# A nanobody against a bacterial response regulatory domain

The surface this nanobody covers is an exposed strand and its neighboring helices, where hydrophobic patches lie among charged side chains. It belongs to a bacterial response regulatory domain-containing protein, and the binder meets it mainly through CDR3.

Target sequence: MARILVIDDDIQICEMLSQMLQKEGFEVAYAENGIKAGRIYRAIFVDLVITDIIMPDKEGLETIVELRRDFPDIKIIAISGGGRVGPEPYLKMAKSMGAMFTFVKPIDRGELVDAIHKALGSEKK

Starting binder: QVQLVESGGGSVQAGGSLRLSCAASGSTFSTYTKAWFRQAPGKGREGVAVISRSAYYADAVKGRFTISQDNAKNTLYLQMNSLKPEDTAMYYCAALDSYVDSFRGLNPRLYQYWGQGTQVTVSS

Residues are numbered sequentially along each chain, not by an antibody scheme. All complexes here are computer models, and all binding outcomes are predictions drawn from them. Each trial edits the template, meaning the best design so far, initially the starting binder.

## CDR3 along the exposed strand

The first trial is Tyr99Trp. The binder's Tyr99 rests against target Tyr30, and their backbones hydrogen-bond. With this edit, the binder is predicted to bind less tightly. No reliable pose emerges, so any explanation is tentative, but the larger indole may disturb the backbone pairing.

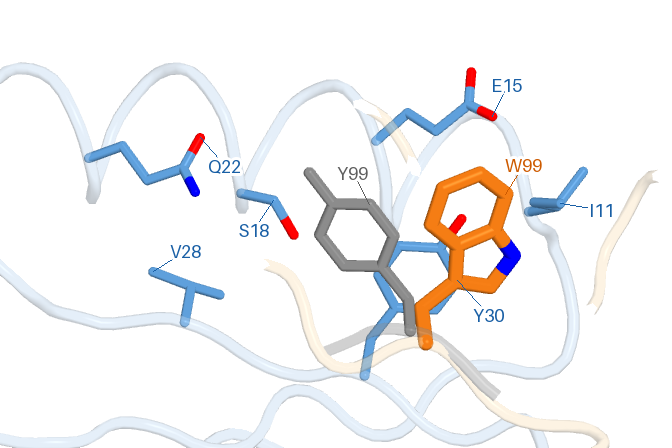
Tyr99Trp near target Gln22, Val28 and Tyr30, with the old side chain gray, the new one orange and target residues blue. In every panel, a dashed line is a polar contact in that particular model; the description keeps to bonds found in a majority of the models.

Next comes Ser102Asp, at a serine lying against target Glu27. The edit hurts predicted binding. The model cannot place this variant with confidence; repulsion between neighboring carboxylates is a plausible cause.

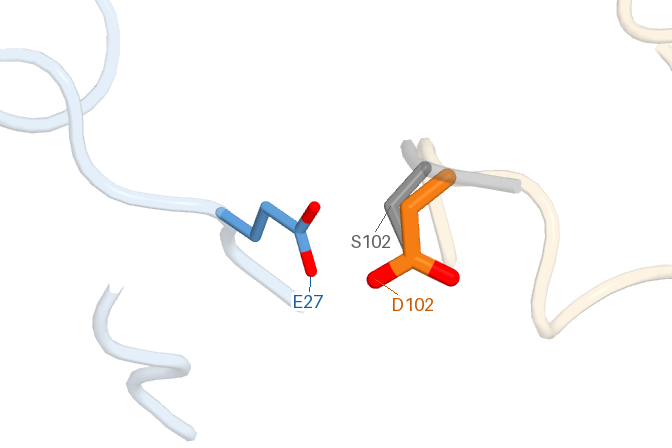
Ser102Asp beside target Glu27.

Asp101Tyr replaces a residue that hydrogen-bonds to target Gln22 and pairs with the backbone of Val28. Relative to the template, the computed result is far worse. The pose becomes uncertain, perhaps because a bulky ring cannot fit where the loop runs so close to the strand.

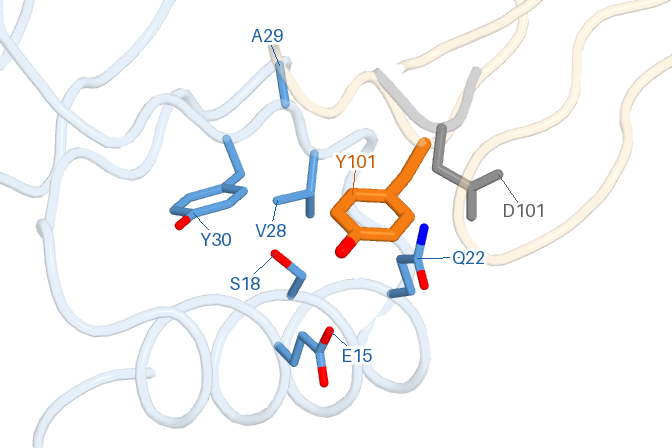
Asp101Tyr near target Gln22, Val28 and Tyr30.

## The helix around Ile40

The binder's Leu110 nestles against target Ile40, Ala43 and Ile44. Set against the template, Leu110Phe is far inferior in predicted binding. No trustworthy pose is found. Both side chains are hydrophobic, so shape is the likelier problem: a flat ring may not fit where a branched chain does.

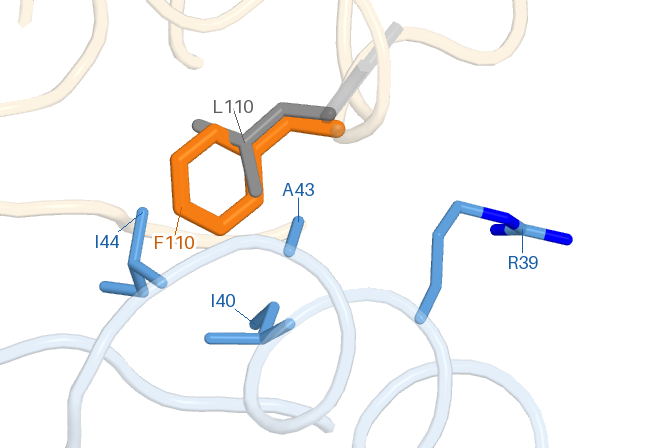
Leu110Phe with target Ile40, Ala43 and Ile44.

Leu96Phe makes the same substitution at a leucine that only grazes target Arg39. With it, the binder is expected to bind more tightly. The ring reaches target Ile40, probably covering hydrophobic surface that leucine left open. Elsewhere, binder Arg53 gains a salt bridge to Glu15 and Asp101 nears Glu27, while Ser102 loses Glu27 and Leu110 loses Ile44. This variant becomes the template.

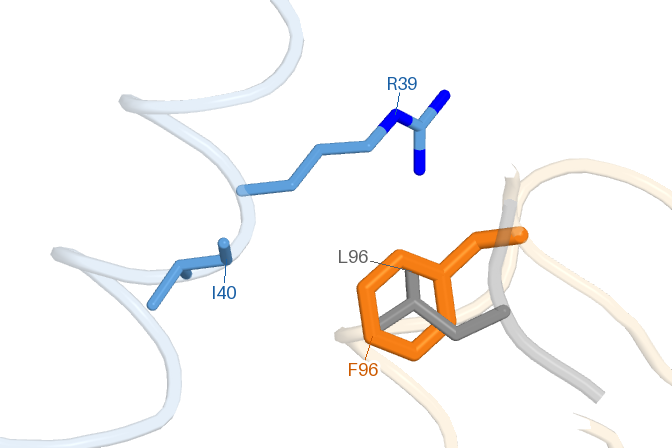
Leu96Phe with target Arg39 and Ile40.

## Polar contacts around the rim

Asp101Asn removes a negative charge that now sits close to target Glu27. The edit weakens predicted binding. Relieving repulsion would ordinarily help, and with no dependable pose, the contacts offer no explanation.

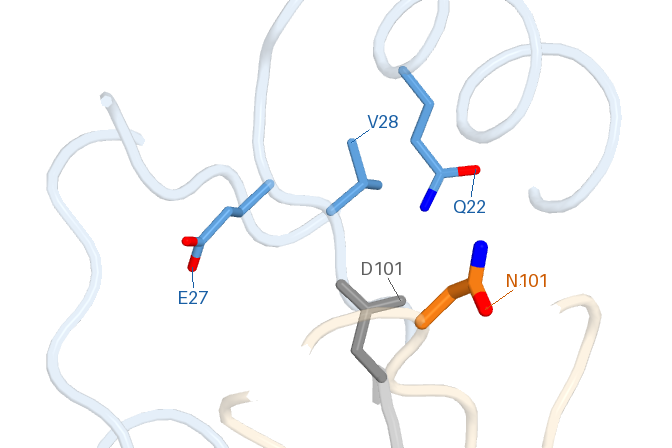
Asp101Asn near target Gln22, Glu27 and Val28.

In CDR2, Arg53Ser shortens a side chain that forms a salt bridge with target Glu15 and hydrogen bonds with Ser18 and Gln22. The modeled comparison with the template comes out worse. Serine makes no lasting contact, presumably lacking the reach to span the gap to this helix.

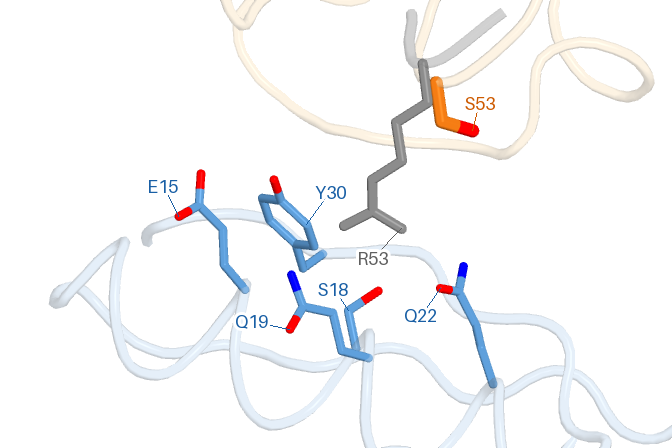
Arg53Ser facing target Glu15, Ser18 and Gln22.

The binder's Asn107 hydrogen-bonds to the backbone of target Ala43. Measured only against the template's model, Asn107Phe has far inferior predicted binding. Its pose is unresolved, but a phenyl ring cannot make that hydrogen bond and may also crowd the helix.

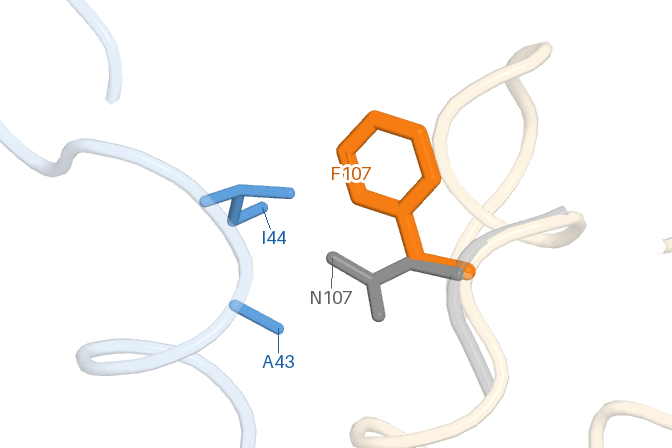
Asn107Phe near target Ala43 and Ile44, with the variant laid onto the earlier design's pose.

## The loop over Glu27

One trial combines Asp101Asn, Ser102Pro, Phe103Arg and Gln112Glu. Beforehand, Asp101 lies near target Glu27, Ser102 has no stable partner, Phe103 leans on Glu27, and Gln112 brushes target Arg39. With these edits, the binder is predicted to bind far more tightly.

Asn101 now rests on Glu27, Arg103 forms a salt bridge with it, and Glu112 lies against Arg39. Pro102 stays clear of the target, and binder Asp97 loses its packing on Lys36. Better charge matching is a likely reason, and proline may stiffen the loop, but no single edit can take the credit. Asp101Asn, unfavorable alone, is carried into the new template with the other three.

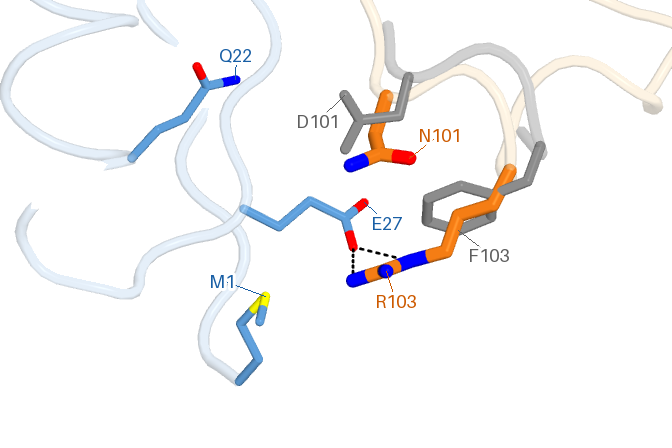
Asp101Asn and Phe103Arg near target Gln22 and Glu27.

## Side chains facing the helix and strand

Phe96Tyr adds a hydroxyl to the ring that contacts target Lys36, Arg39 and Ile40. It greatly hurts predicted binding. Tyrosine keeps those contacts and hydrogen-bonds to the Lys36 backbone, while binder Asp97 regains its packing on Lys36. The contacts do not explain the loss, though burying a hydroxyl may cost more than its bond repays.

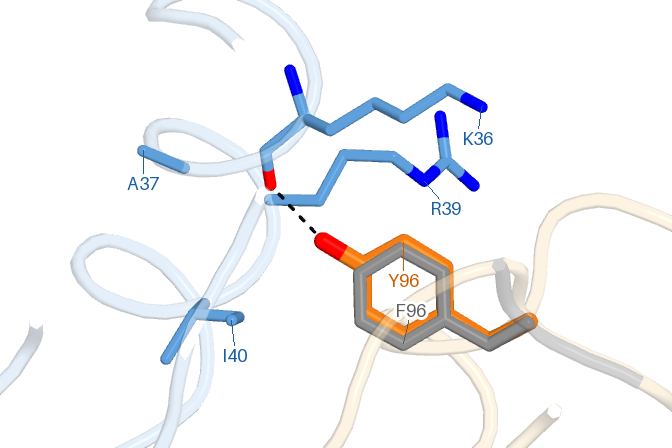
Phe96Tyr with target Lys36, Arg39 and Ile40.

Asn101Gln lengthens the amide resting on target Glu27. The computed outcome is worse than the template's. Glutamine still touches Glu27, and binder Asp97 again packs against Lys36, so no lost contact accounts for it. The longer chain may simply fit less well.

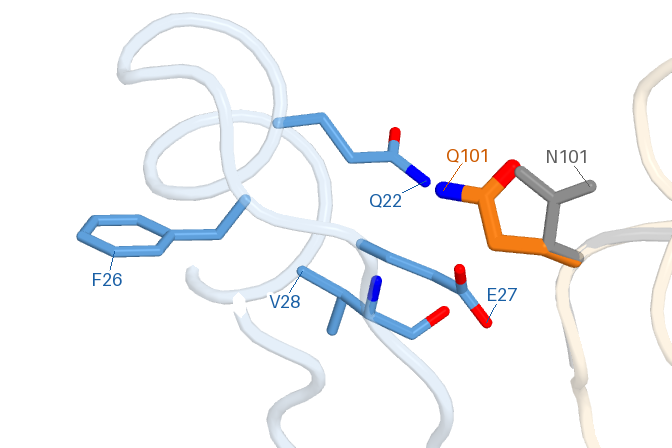
Asn101Gln near target Gln22, Glu27 and Val28.

In CDR1, Thr31His alters a residue with no persistent target contact. Set against the template, the variant is about the same in predicted binding. Histidine finds no steady partner either, which suggests the position contributes little. Threonine stays.

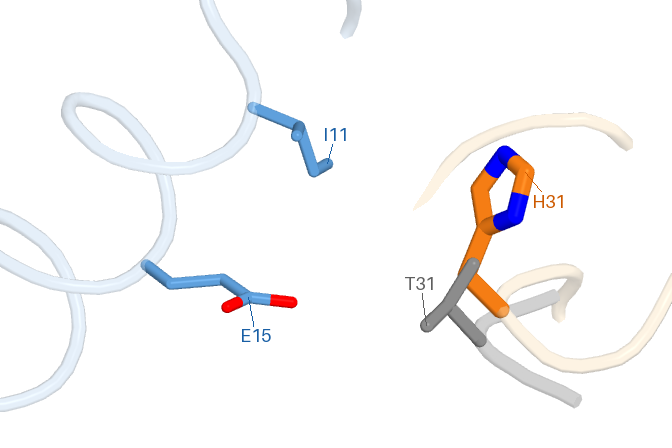
Thr31His with target Ile11 and Glu15.

Ser98Ala removes the hydroxyl from a residue lying against target Ala31. With this edit, the modeled binder holds the target more tightly. Alanine keeps the contact, binder Asp97 packs against Lys36, and binder Arg109 gains a backbone hydrogen bond to Arg39. A methyl group probably suits this nonpolar spot better than a hydroxyl, which must shed water. The edit joins the template.

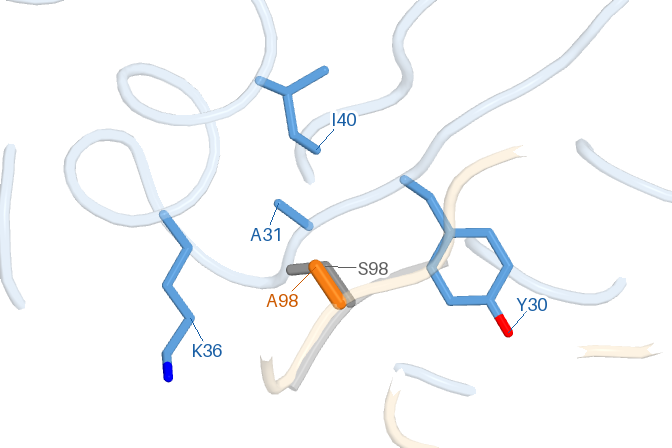
Ser98Ala near target Tyr30, Ala31 and Ile40.

## Charged partners of CDR3

Glu112Trp replaces a glutamate that now forms a salt bridge with target Lys36. The edit lowers predicted affinity. Tryptophan lies against target Ile35 and Arg39, but the bridge is gone and binder Val100 loses Ile44. Added packing apparently cannot replace charge pairing on this basic patch.

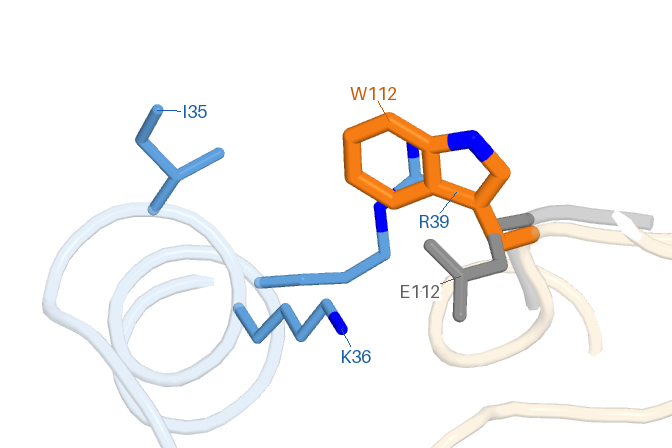
Glu112Trp with target Ile35, Lys36 and Arg39.

Arg104Tyr changes a residue that touches target Arg3, Glu27 and Ile44, forming a salt bridge with Glu27 despite the like charge of Arg3. The prediction is far worse than for the template. Tyrosine touches the same residues but offers Glu27 only a hydrogen bond. Binder Val100 also loses Ala29 and Ile44, and Asn101 loses Glu27, suggesting that arginine helps seat the whole loop.

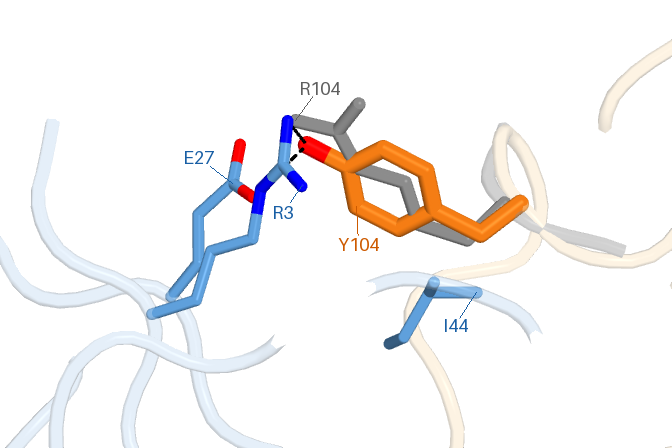
Arg104Tyr among target Arg3, Glu27 and Ile44.

Another trial combines Asp97Leu, Ala98Gly, Asn101Asp and Arg104Tyr. In the template, Asp97 forms a salt bridge with target Lys36 while lying near Glu32, Ala98 touches Ala31, Asn101 touches Glu27, and Arg104 pairs with Glu27. Set against it, the variant has far inferior predicted binding.

Leu97 packs against Glu32 and Lys36 without a salt bridge, Gly98 only skims Tyr30, and Asp101 brings negative charge back beside Glu27. Tyr104 hydrogen-bonds to Arg3 and Glu27, while binder Phe96 loses Lys36 and Arg39. Arg104Tyr is very unfavorable alone, so the other edits cannot be judged individually.

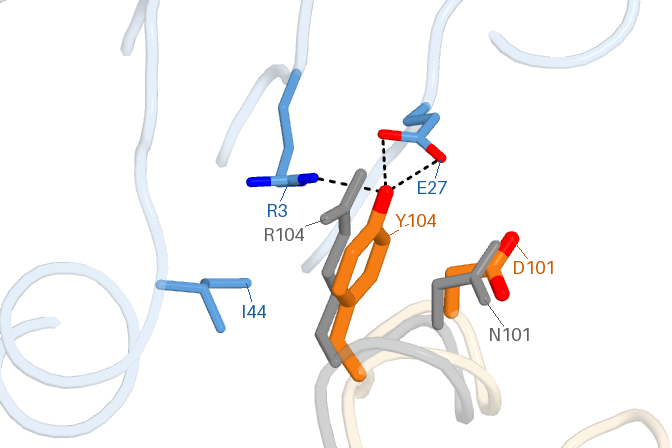
Arg104Tyr and Asn101Asp near target Arg3, Glu27 and Ile44.

## The complete interface

The best design carries Leu96Phe, Ser98Ala, Asp101Asn, Ser102Pro, Phe103Arg and Gln112Glu. Its interface is modeled with confidence, and its predicted binding is far better than that of the starting binder.

Final binder: QVQLVESGGGSVQAGGSLRLSCAASGSTFSTYTKAWFRQAPGKGREGVAVISRSAYYADAVKGRFTISQDNAKNTLYLQMNSLKPEDTAMYYCAAFDAYVNPRRGLNPRLYEYWGQGTQVTVSS

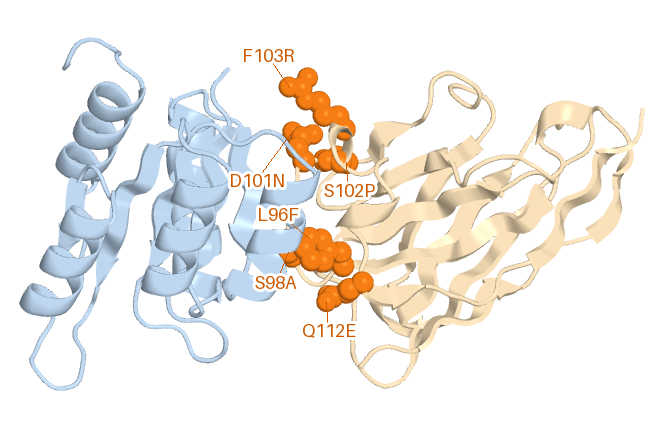
The final complex, with the target pale blue, the binder pale orange and side chains that differ from the start as orange spheres.

The predictions favor closely fitted nonpolar side chains at the center: binder Phe96 and Leu110 on target Ile40, and Ala98 on Ala31. Binder Tyr99 pairs with the target strand at Tyr30, with Val100 packing alongside.

Around this core, they favor matched charges and polar contacts. Target Glu27 takes binder Arg104 and Arg103, and target Lys36 takes Glu112 and Asp97. Binder Arg53 supplies long-reaching hydrogen bonds to Ser18 and Gln22, and Asn107 bonds to the Ala43 backbone. Asn101 is supported only together with Pro102, Arg103 and Glu112.

The predictions disfavor larger side chains at binder positions 99, 101, 107 and 110, a ring hydroxyl at 96, an acid at 102, a short serine at 53, and aromatic rings in place of the salt bridges at 104 and 112.